# Substitutions in an antibody Fv against a DUF721 domain-containing protein

The target was a DUF721 domain-containing protein from Bacteroidota.

Target sequence: MQKKNSQPISKAMSDFFSANSELKMKLAEYRAVNGWNEVLGEGVSKYTRNVYFRRNILYVQLSSAVLRAELLMNKKGLIDKINEYAESPVVKDIVLR

Starting Fv, with the heavy and light chains each numbered sequentially: VH: QVQLQESGPGLVKPSETLSLTCTVSGFSASKYVVHWVRQAPGKGLEWLGVILNPELTHYNTPFTSRLTISVDTSKNQFSLKLSSVTAADTAVYYCARTEHTILVHWGQGTLVTVSS VL: EIVLTQSPDFQSVTPKEKVTITCRASQSIDTFLHWYQQKPDQSPKLLIKHASILMSGIPSRFSGSGSGTDFTLTINSLEAEDAATYYCQQTVSDPYTFGQGTKLEIK

The two are predicted to dock like this:
């Protein structure tokens, strides 16, 4: 008597884990974008015009050249804070424009 | 503990160059933005300029031709030079560190008198 | 350049009274306005950031309000140690200008 679904069950488990990895990544990306304003405070968010995420890079458009220079000097600290909020090391770099 | 300390000559002759140093401690000069502000005796605060990185400075318009602000990160020092001074440049000179664009940490200031 | 105009230039005030100082910007600066206190022979001290946020260690009798072009610093019950010159500053764009100052004296 052959087991029905032994190969499909194994494939279904693999597909499930792949889908969960994509969902975890999407959630981490969403939290990284929100983390910019939630973690860095109103003083930074008031100068922030746009935030988006692509290919493990957080892109931020700022209206202050002085703030941009200040934040660039501490980029690693920013990345660490954002990733802590995202609960995943999803941000590899931050580009300030 | 964040500290900034201005230093330089107290007296400078007219037409010469005023030269000041801001020595910082409790933070790295390579990681924070520093501004210069001055105050003539009995007068208000006047923003002079900011150094954003070793190759980029912004100066207040009246000072564009005479003012140079620089940083030496290995010495944890900022510098200000103001050329062709007159009595109108007599002031207390401050350096100040920002926190998100706001001048939170100030030096004690140093008085420079321009006189013959 | 953004010009900040304070009013009044000078005020003599009795202790315990309410003091109001205004700062008007030549164009909208949203809430990017900050208040400093300077006592004789001292460096400026930040009191309030972003129009209304009181800095840690500053007495609660100090408050700030406003946005856009019109801003107010209020001292609810003036104390002798509040005799000083007060400056507003904007951080929207360079040059990061200061107001001309308001000197408070105790009667």
């Amino acid at each position: 008597m052959q087991k029905k679904n032994s190969q499909p069950i194994s494939k279904a488990m693999s597909d499930f884990f792949s889908a969960n990895s994509e969902l975890k990544m999407k959630l981490a990306e969403y939290r990284a974008v929100n983390g910019w304003n939630e973690v860095l405070g109103e003083g930074v968010s008031k100068y922030t015009r746009n935030v988006y995420f692509r290919r493990n890079i957080l892109y931020v458009q700022l209206s202050s050249a002085v703030l941009r220079a200040e934040l660039l000097m501490n980029k690693k600290g920013l990345i660490d804070k954002i990733n802590e909020y995202a609960e995943s090391p999803v941000v590899k770099d931050i580009v300030l424009r | 503990q964040v500290q900034l300390q201005e230093s330089g000559p107290g007296l400078v002759k007219p037409s010469e160059t005023l030269s000041l140093t801001c020595t910082v401690s409790g933070f790295s000069a390579s990681k924070y933005v520093v501004h210069w502000v001055r105050q003539a005796p009995g007068k208000g605060l006047e923003w002079l300029g900011v150094i954003l990185n070793p190759e980029l400075t912004h100066y207040n318009t009246p000072f564009t031709s005479r003012l140079t602000i620089s940083v030496d990160t290995s010495k944890n020092q900022f510098s200000l030079k103001l050329s062709s001074v007159t009595a109108a440049d007599t002031a207390v000179y401050y350096c100040a560190r920002t926190e998100h664009t706001i001048l939170v940490h100030w030096g004690q200031g140093t008085l420079v008198t321009v006189s013959s | 350049e953004i010009v900040l105009t304070q009013s009044p230039d000078f005020q003599s005030v009795t202790p315990k009274e309410k003091v109001t100082i205004t700062c008007r910007a030549s164009q909208s600066i949203d809430t990017f306005l900050h208040w400093y206190q300077q006592k004789p022979d001292q460096s400026p001290k930040l009191l309030i950031k972003h129009a209304s946020i009181l800095m840690s260690g500053i007495p609660s009798r100090f408050s700030g309000s406003g946005s856009g072009t019109d801003f107010t610093l209020t001292i609810n019950s003036l104390e002798a140690e509040d005799a000083a010159t007060y400056y507003c500053q904007q951080t929207v764009s360079d040059p990061y200008t200061f107001g001309q100052g308001t000197k408070l004296e105790i009667k």

All structures and binding effects described here were predicted by computation, and none was measured in an experiment.

Step 1. Light Thr91Phe was predicted to bind worse than the starting design, which remained the template, the best design so far and the base for the next substitution. In CDR-L3, the threonine had hydrogen-bonded to target Tyr47 through both backbone and side chain. Phenylalanine has no hydroxyl and needs much more room. Either could have mattered, but the variant could not be placed reliably on the target.

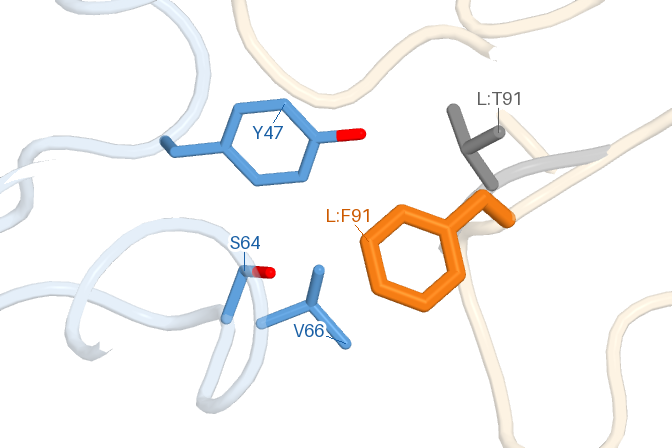
Light Thr91Phe is overlaid on the template's pose, with the old side chain in gray, the new one in orange, and target Tyr47, Ser64 and Val66 in blue. These views use one predicted model apiece and draw its polar contacts as dashes; only those that persist from model to model count as bonds in the text.

Step 2. Light Tyr96Ser came out far behind in the prediction. This CDR-L3 tyrosine had rested against target Val66, a hydrophobic residue on a helix. The variant gave no trustworthy model of the complex, but serine was probably too short and polar to cover the valine as the aromatic ring had.

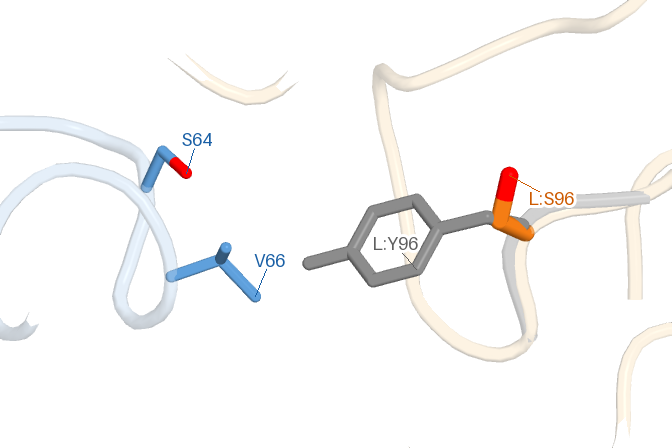
Light Tyr96Ser is laid onto the template's pose beside target Ser64 and Val66.

Step 3. With heavy Thr101Val, predicted affinity increased, and the variant became the template. The CDR-H3 threonine had packed against target Tyr47, Val66 and Leu67 and hydrogen-bonded to that tyrosine, while its backbone bonded to target Glu70. Valine, similar in shape but with a methyl replacing the hydroxyl, kept everything except the hydrogen bond to the tyrosine. In such nonpolar surroundings, a fully hydrophobic side chain was apparently worth more than that bond.

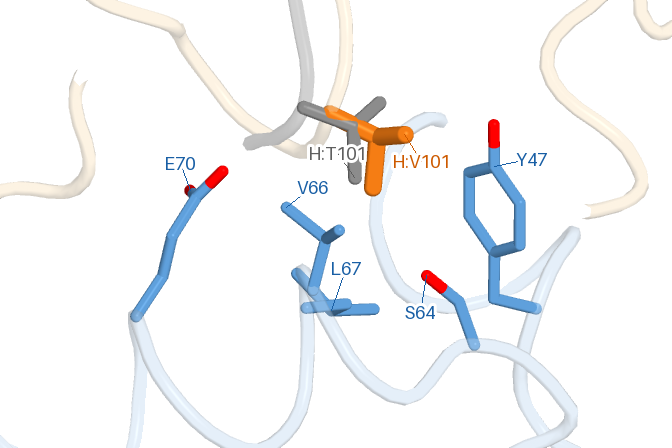
Heavy Thr101Val is shown among target Tyr47, Ser64, Val66, Leu67 and Glu70.

Step 4. The predicted effect of heavy Thr98Ser was strongly positive, and the substitution was carried forward. Both residues at this CDR-H3 position hydrogen-bonded to target Glu70, so the contacts alone did not explain the gain. Removing threonine's methyl may have eased crowding or let the hydroxyl meet the carboxylate at a better angle.

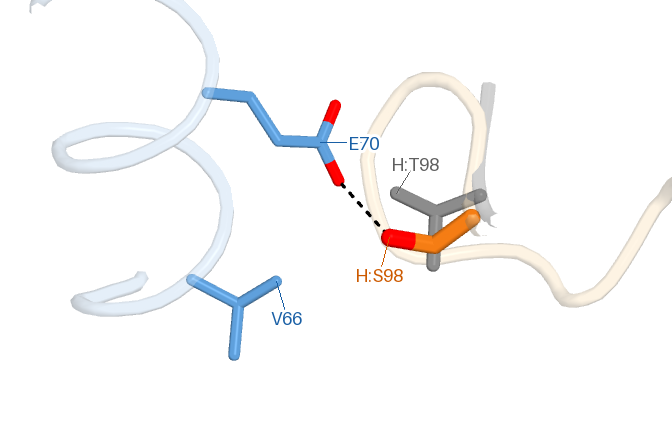
Heavy Thr98Ser appears with target Val66 and Glu70.

Step 5. Heavy Leu52Arg was predicted to bind far worse and was dropped. The CDR-H2 leucine had lain against target Val66 and Ala69, whereas arginine found no lasting partner. The hydrogen bond from heavy Lys31 to the backbone of target Met73 also disappeared, as did the packing of heavy His35 against target Val66. A long, charged side chain probably fitted this small hydrophobic patch badly enough to disturb other parts of the interface.

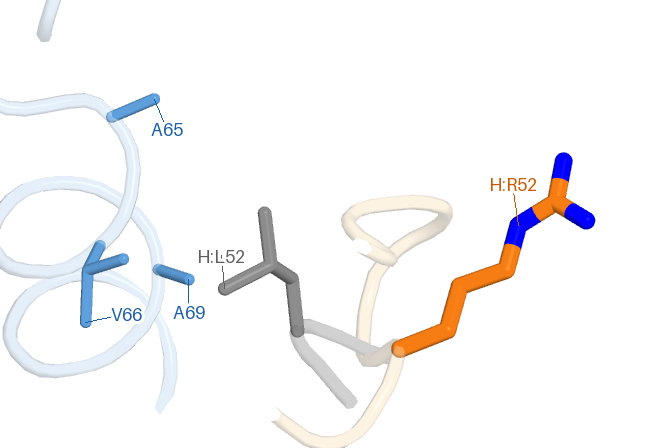
Heavy Leu52Arg is drawn beside target Ala65, Val66 and Ala69.

Step 6. With heavy Val101Ala, predicted affinity decreased sharply, so the template kept valine. That side chain had touched target Tyr47, Val66 and Leu67 together. No dependable bound structure emerged for alanine, but its single methyl would be expected to leave much of this space unfilled. Being nonpolar was apparently not enough without the size to reach those residues.

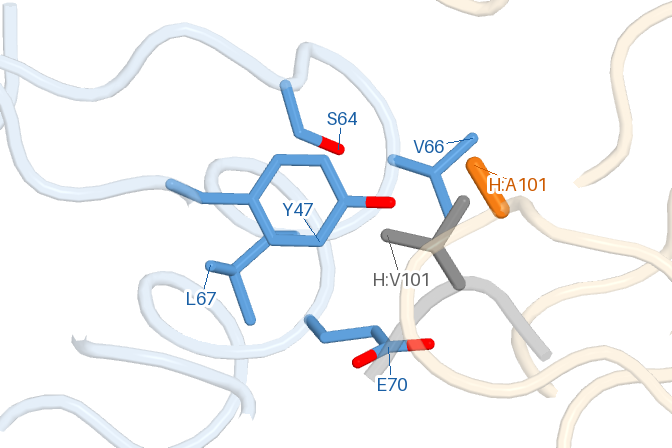
A close-up shows heavy Val101Ala with target Tyr47, Val66, Leu67 and Glu70.

Step 7. Heavy His100Trp came out ahead in the prediction and joined the template. The CDR-H3 histidine had packed against target Gly43, Val44 and Leu67. Tryptophan covered target Val44, Leu67, Glu70 and Leu71, and retained the backbone hydrogen bond to that glutamate. Its larger, more hydrophobic ring system plausibly suited the aliphatic side chains on these helices.

Contacts also shifted elsewhere. Light Asp30 gained a salt bridge to target Lys46, and light His50 moved its packing from that lysine to target Gly43. Heavy Lys31 lost its bond to the backbone of target Met73, and heavy Val33 lost contact with target Ala69. The improvement may therefore have reflected this wider adjustment as well as the ring's own packing.

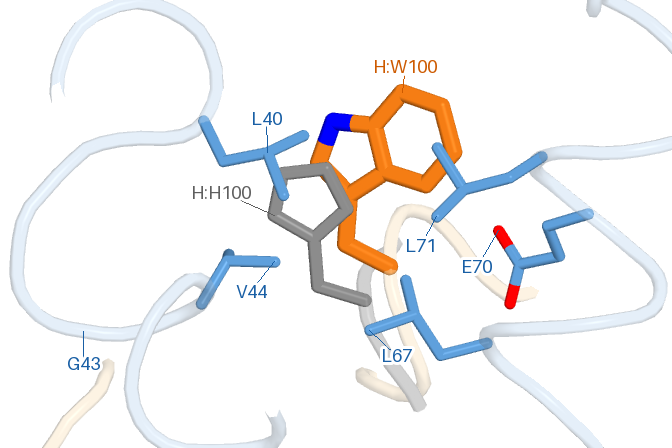
Heavy His100Trp is shown with target Leu40, Gly43, Val44, Leu67, Glu70 and Leu71.

Step 8. Heavy Leu56Glu left predicted affinity essentially unchanged and was not adopted. The CDR-H2 leucine had made no consistent contact with the target. Glutamate formed a salt bridge with target Arg68, while heavy Val50 lost its packing against target Val66. The gain and loss may have cancelled, or the bridge may have been worth little, since charged groups give up favorable interactions with water in order to pair.

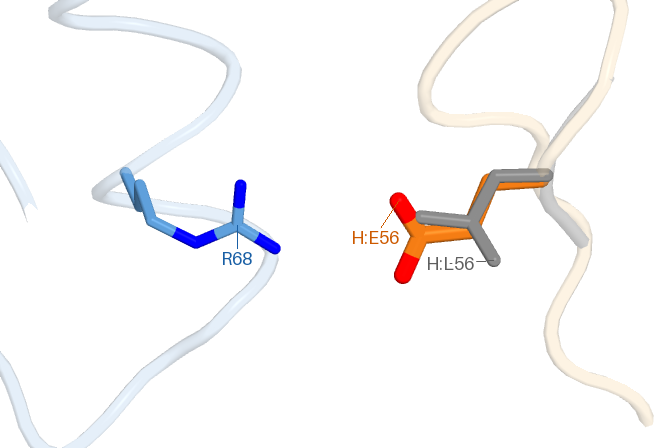
Heavy Leu56Glu is drawn with target Arg68.

Step 9. Heavy Val101Ala, now made on the template containing heavy Trp100, again came out far behind in the prediction. Valine had still been packing against target Tyr47, Val66 and Leu67, with its backbone bonded to target Glu70, and the alanine variant again had no reliable placement. The larger ring next door apparently could not make up for the missing bulk.

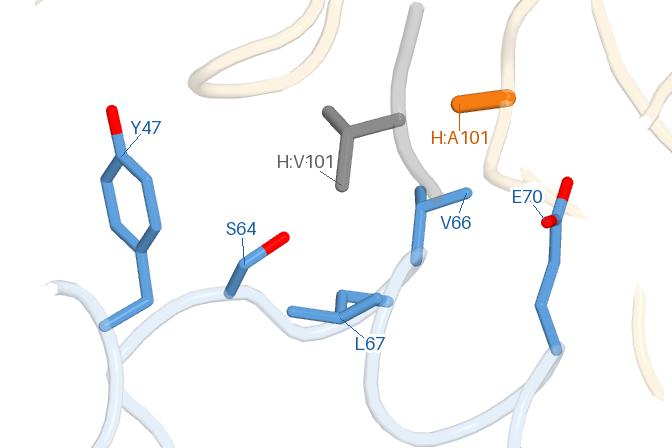
Heavy Val101Ala appears among target Tyr47, Ser64, Val66, Leu67 and Glu70.

Step 10. The predicted effect of heavy Ser98Glu was strongly negative. Serine had hydrogen-bonded to target Glu70, and the variant's binding geometry was uncertain. A likely explanation is that a small hydrogen-bond donor gave way to a longer, negatively charged side chain, which would both crowd the site and repel the target's carboxylate.

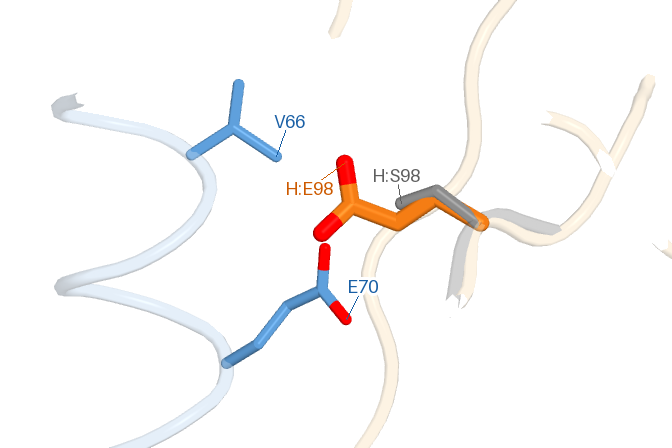
Heavy Ser98Glu is overlaid on the template's pose near target Val66 and Glu70.

Step 11. Heavy Ser98Asn was predicted to bind worse, so serine stayed. Asparagine preserved the hydrogen bond to target Glu70, leaving no lost contact to account for the decline. Like the original threonine, it could donate to the carboxylate but was bulkier than serine, which suggested that size or bond geometry mattered alongside the bond itself.

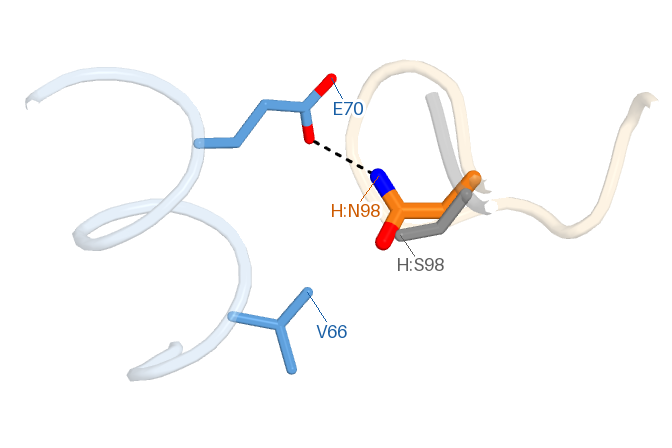
Heavy Ser98Asn is shown beside target Val66 and Glu70.

Step 12. With heavy Ser98Gly, predicted affinity decreased greatly. Glycine has no side chain to replace serine's bond to target Glu70, and it may also have made CDR-H3 more flexible. The complex could not be modelled with confidence, but the result argued against smallness alone as the source of serine's advantage.

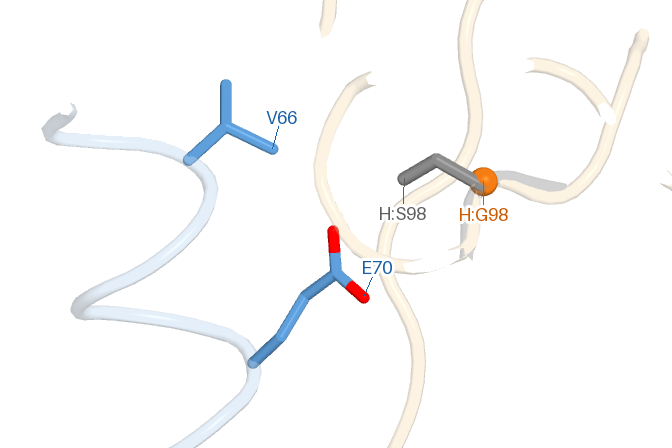
Heavy Ser98Gly is placed on the template's pose with target Val66 and Glu70.

Step 13. Light Asp30Lys came out behind in the prediction and was set aside. The CDR-L1 aspartate had formed a salt bridge with target Lys46, whereas the new lysine held no stable contact and would tend to repel that residue. Heavy Lys31 regained its bond to the backbone of target Met73, and heavy Val33 its contact with target Ala69, but these apparently did not repay the cost of reversing the charge.

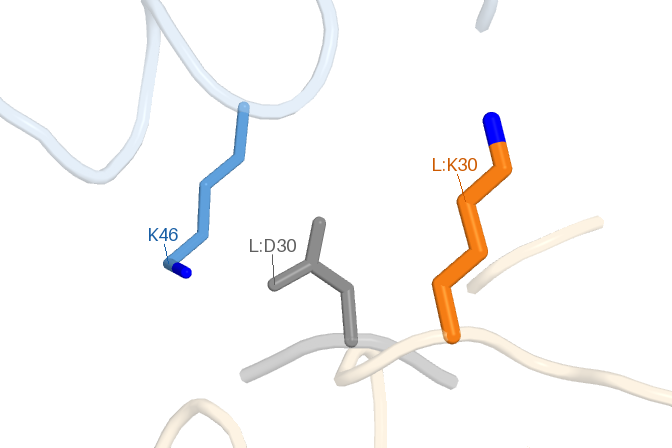
Light Asp30Lys appears with target Lys46.

Step 14. For heavy His58Tyr, the predicted effect was negative, and the template was unchanged. The CDR-H2 histidine had only grazed target Ala65, while tyrosine packed against it. The contacts did not explain the decline, a reminder that touching more of the target need not improve a design.

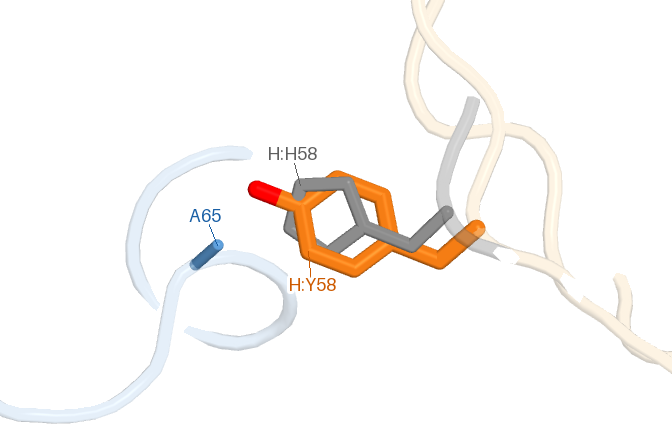
Heavy His58Tyr is drawn next to target Ala65.

Step 15. Heavy Glu99Asp came out about level in the prediction and was not carried forward. Both acidic residues at this CDR-H3 position made only glancing contact with target Glu70. Heavy Val33 picked up target Ala69, and heavy Trp100 exchanged packing against target Glu70 for target Leu40. Shortening a peripheral side chain while keeping its charge seemed to rearrange contacts at little net cost.

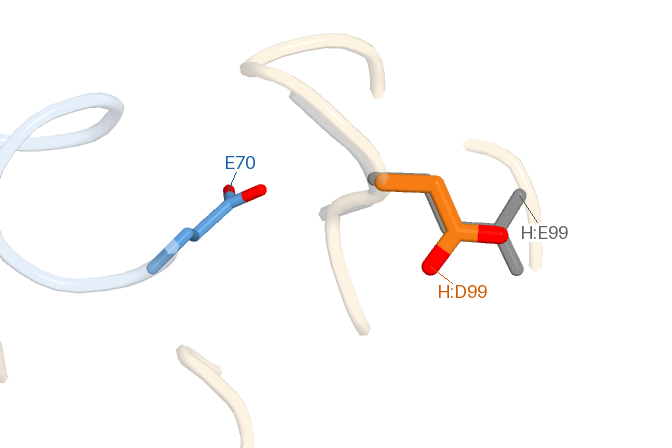
A close-up shows heavy Glu99Asp and target Glu70.

Step 16. Heavy Ser98Tyr was predicted to bind much worse. No convincing bound arrangement was found, so the fate of the hydrogen bond to target Glu70 was unknown. Tyrosine has a hydroxyl too, but carries it at the far end of a rigid ring, probably too large for a site where even threonine and asparagine had trailed serine.

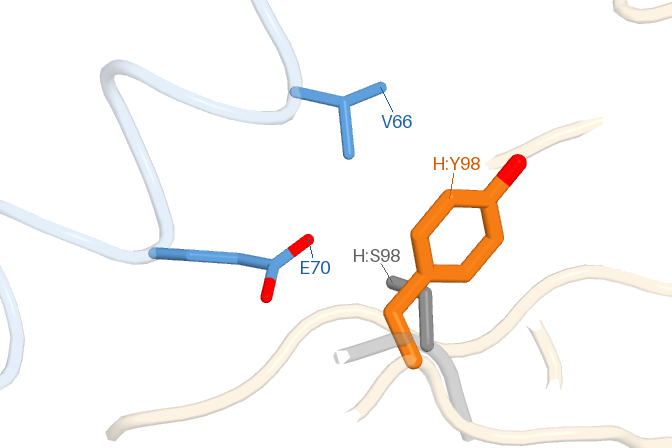
Heavy Ser98Tyr is superimposed on the template's pose beside target Val66 and Glu70.

Step 17. With heavy Leu52Phe, predicted affinity decreased steeply. In this template the leucine lay against target Ala65, Val66 and Ala69, while the variant could not be positioned with any certainty. Phenylalanine is also hydrophobic, but broader and flatter. Together with the arginine result, this suggested a close fit with little room for a larger residue, charged or not.

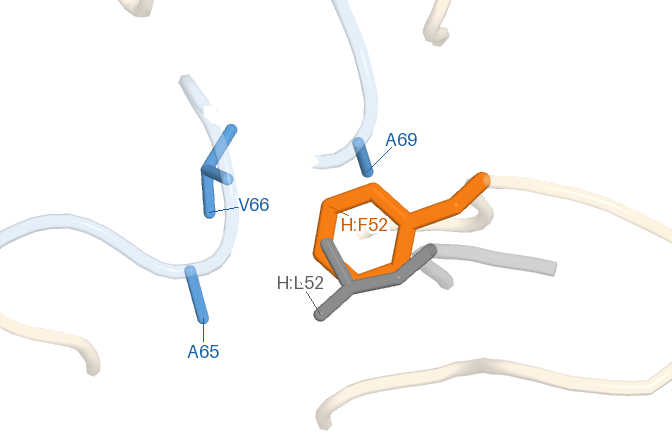
Heavy Leu52Phe is laid onto the template's pose with target Ala65, Val66 and Ala69.

Step 18. Heavy Tyr32Glu came out far behind in the prediction, and the template stood. The CDR-H1 tyrosine had merely brushed target Met73, and the variant yielded no reliable complex. So slight a contact did not explain so large a loss. The ring may have supported the antibody's own loops, or the added negative charge may have been unfavorable.

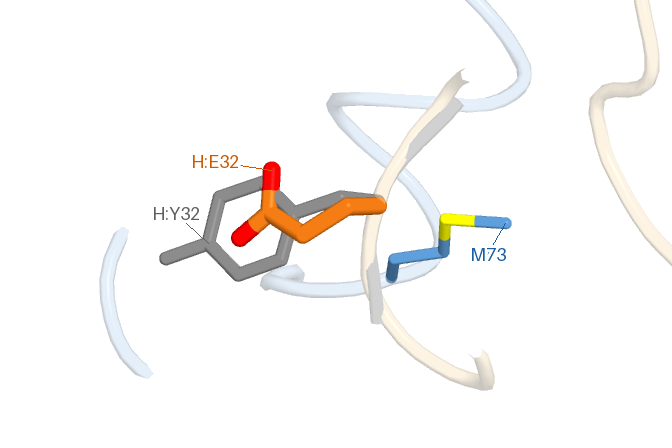
Heavy Tyr32Glu is overlaid on the template's pose near target Met73.

The best design overall was the template established in step 7, carrying heavy Thr98Ser + His100Trp + Thr101Val, all in CDR-H3. It was predicted to bind far better than the starting design, and its interface was modelled with confidence.

Final sequence: VH: QVQLQESGPGLVKPSETLSLTCTVSGFSASKYVVHWVRQAPGKGLEWLGVILNPELTHYNTPFTSRLTISVDTSKNQFSLKLSSVTAADTAVYYCARSEWVILVHWGQGTLVTVSS VL: EIVLTQSPDFQSVTPKEKVTITCRASQSIDTFLHWYQQKPDQSPKLLIKHASILMSGIPSRFSGSGSGTDFTLTINSLEAEDAATYYCQQTVSDPYTFGQGTKLEIK

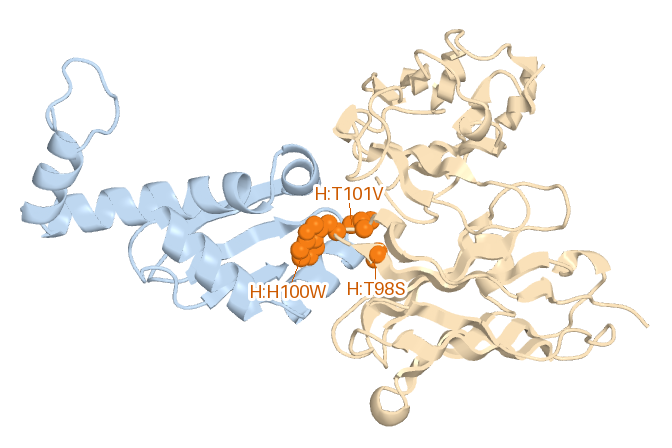
The whole final complex is shown with the target in pale blue, the binder in pale orange, and the side chains that differ from the start as orange spheres.

The predictions favored a binder whose CDR-H3 combined hydrophobic packing on the target's helices with hydrogen bonds to target Glu70. Heavy position 98 did best with serine, a small donor to that glutamate, while the backbone at heavy positions 100 and 101 bonded to the same residue. Heavy position 100 favored the large ring of tryptophan over target Val44, Leu67 and Leu71. Heavy position 101 favored branched, nonpolar valine against target Tyr47, Val66 and Leu67.

Around this core, the predictions favored aliphatic heavy Leu52 and aromatic light Tyr96 against target Val66, small polar light Thr91 bonded to target Tyr47, and acidic light Asp30 opposite target Lys46. Heavy Tyr32 was worth keeping despite its marginal contact. Heavy Val33, His35 and Val50 and light Thr31, Phe32 and His50 also lined the modelled interface, but their preferences went untested.

The changes to avoid, according to the predictions, were enlarging or removing the side chain of heavy Ser98, shrinking heavy Val101 or light Tyr96, adding bulk at heavy Leu52, heavy His58 or light Thr91, and facing target Glu70 or Lys46 with a like charge. Extra contacts with target Ala65 and Arg68 brought no predicted benefit, whereas refining the size and polarity of CDR-H3 residues already at the interface did.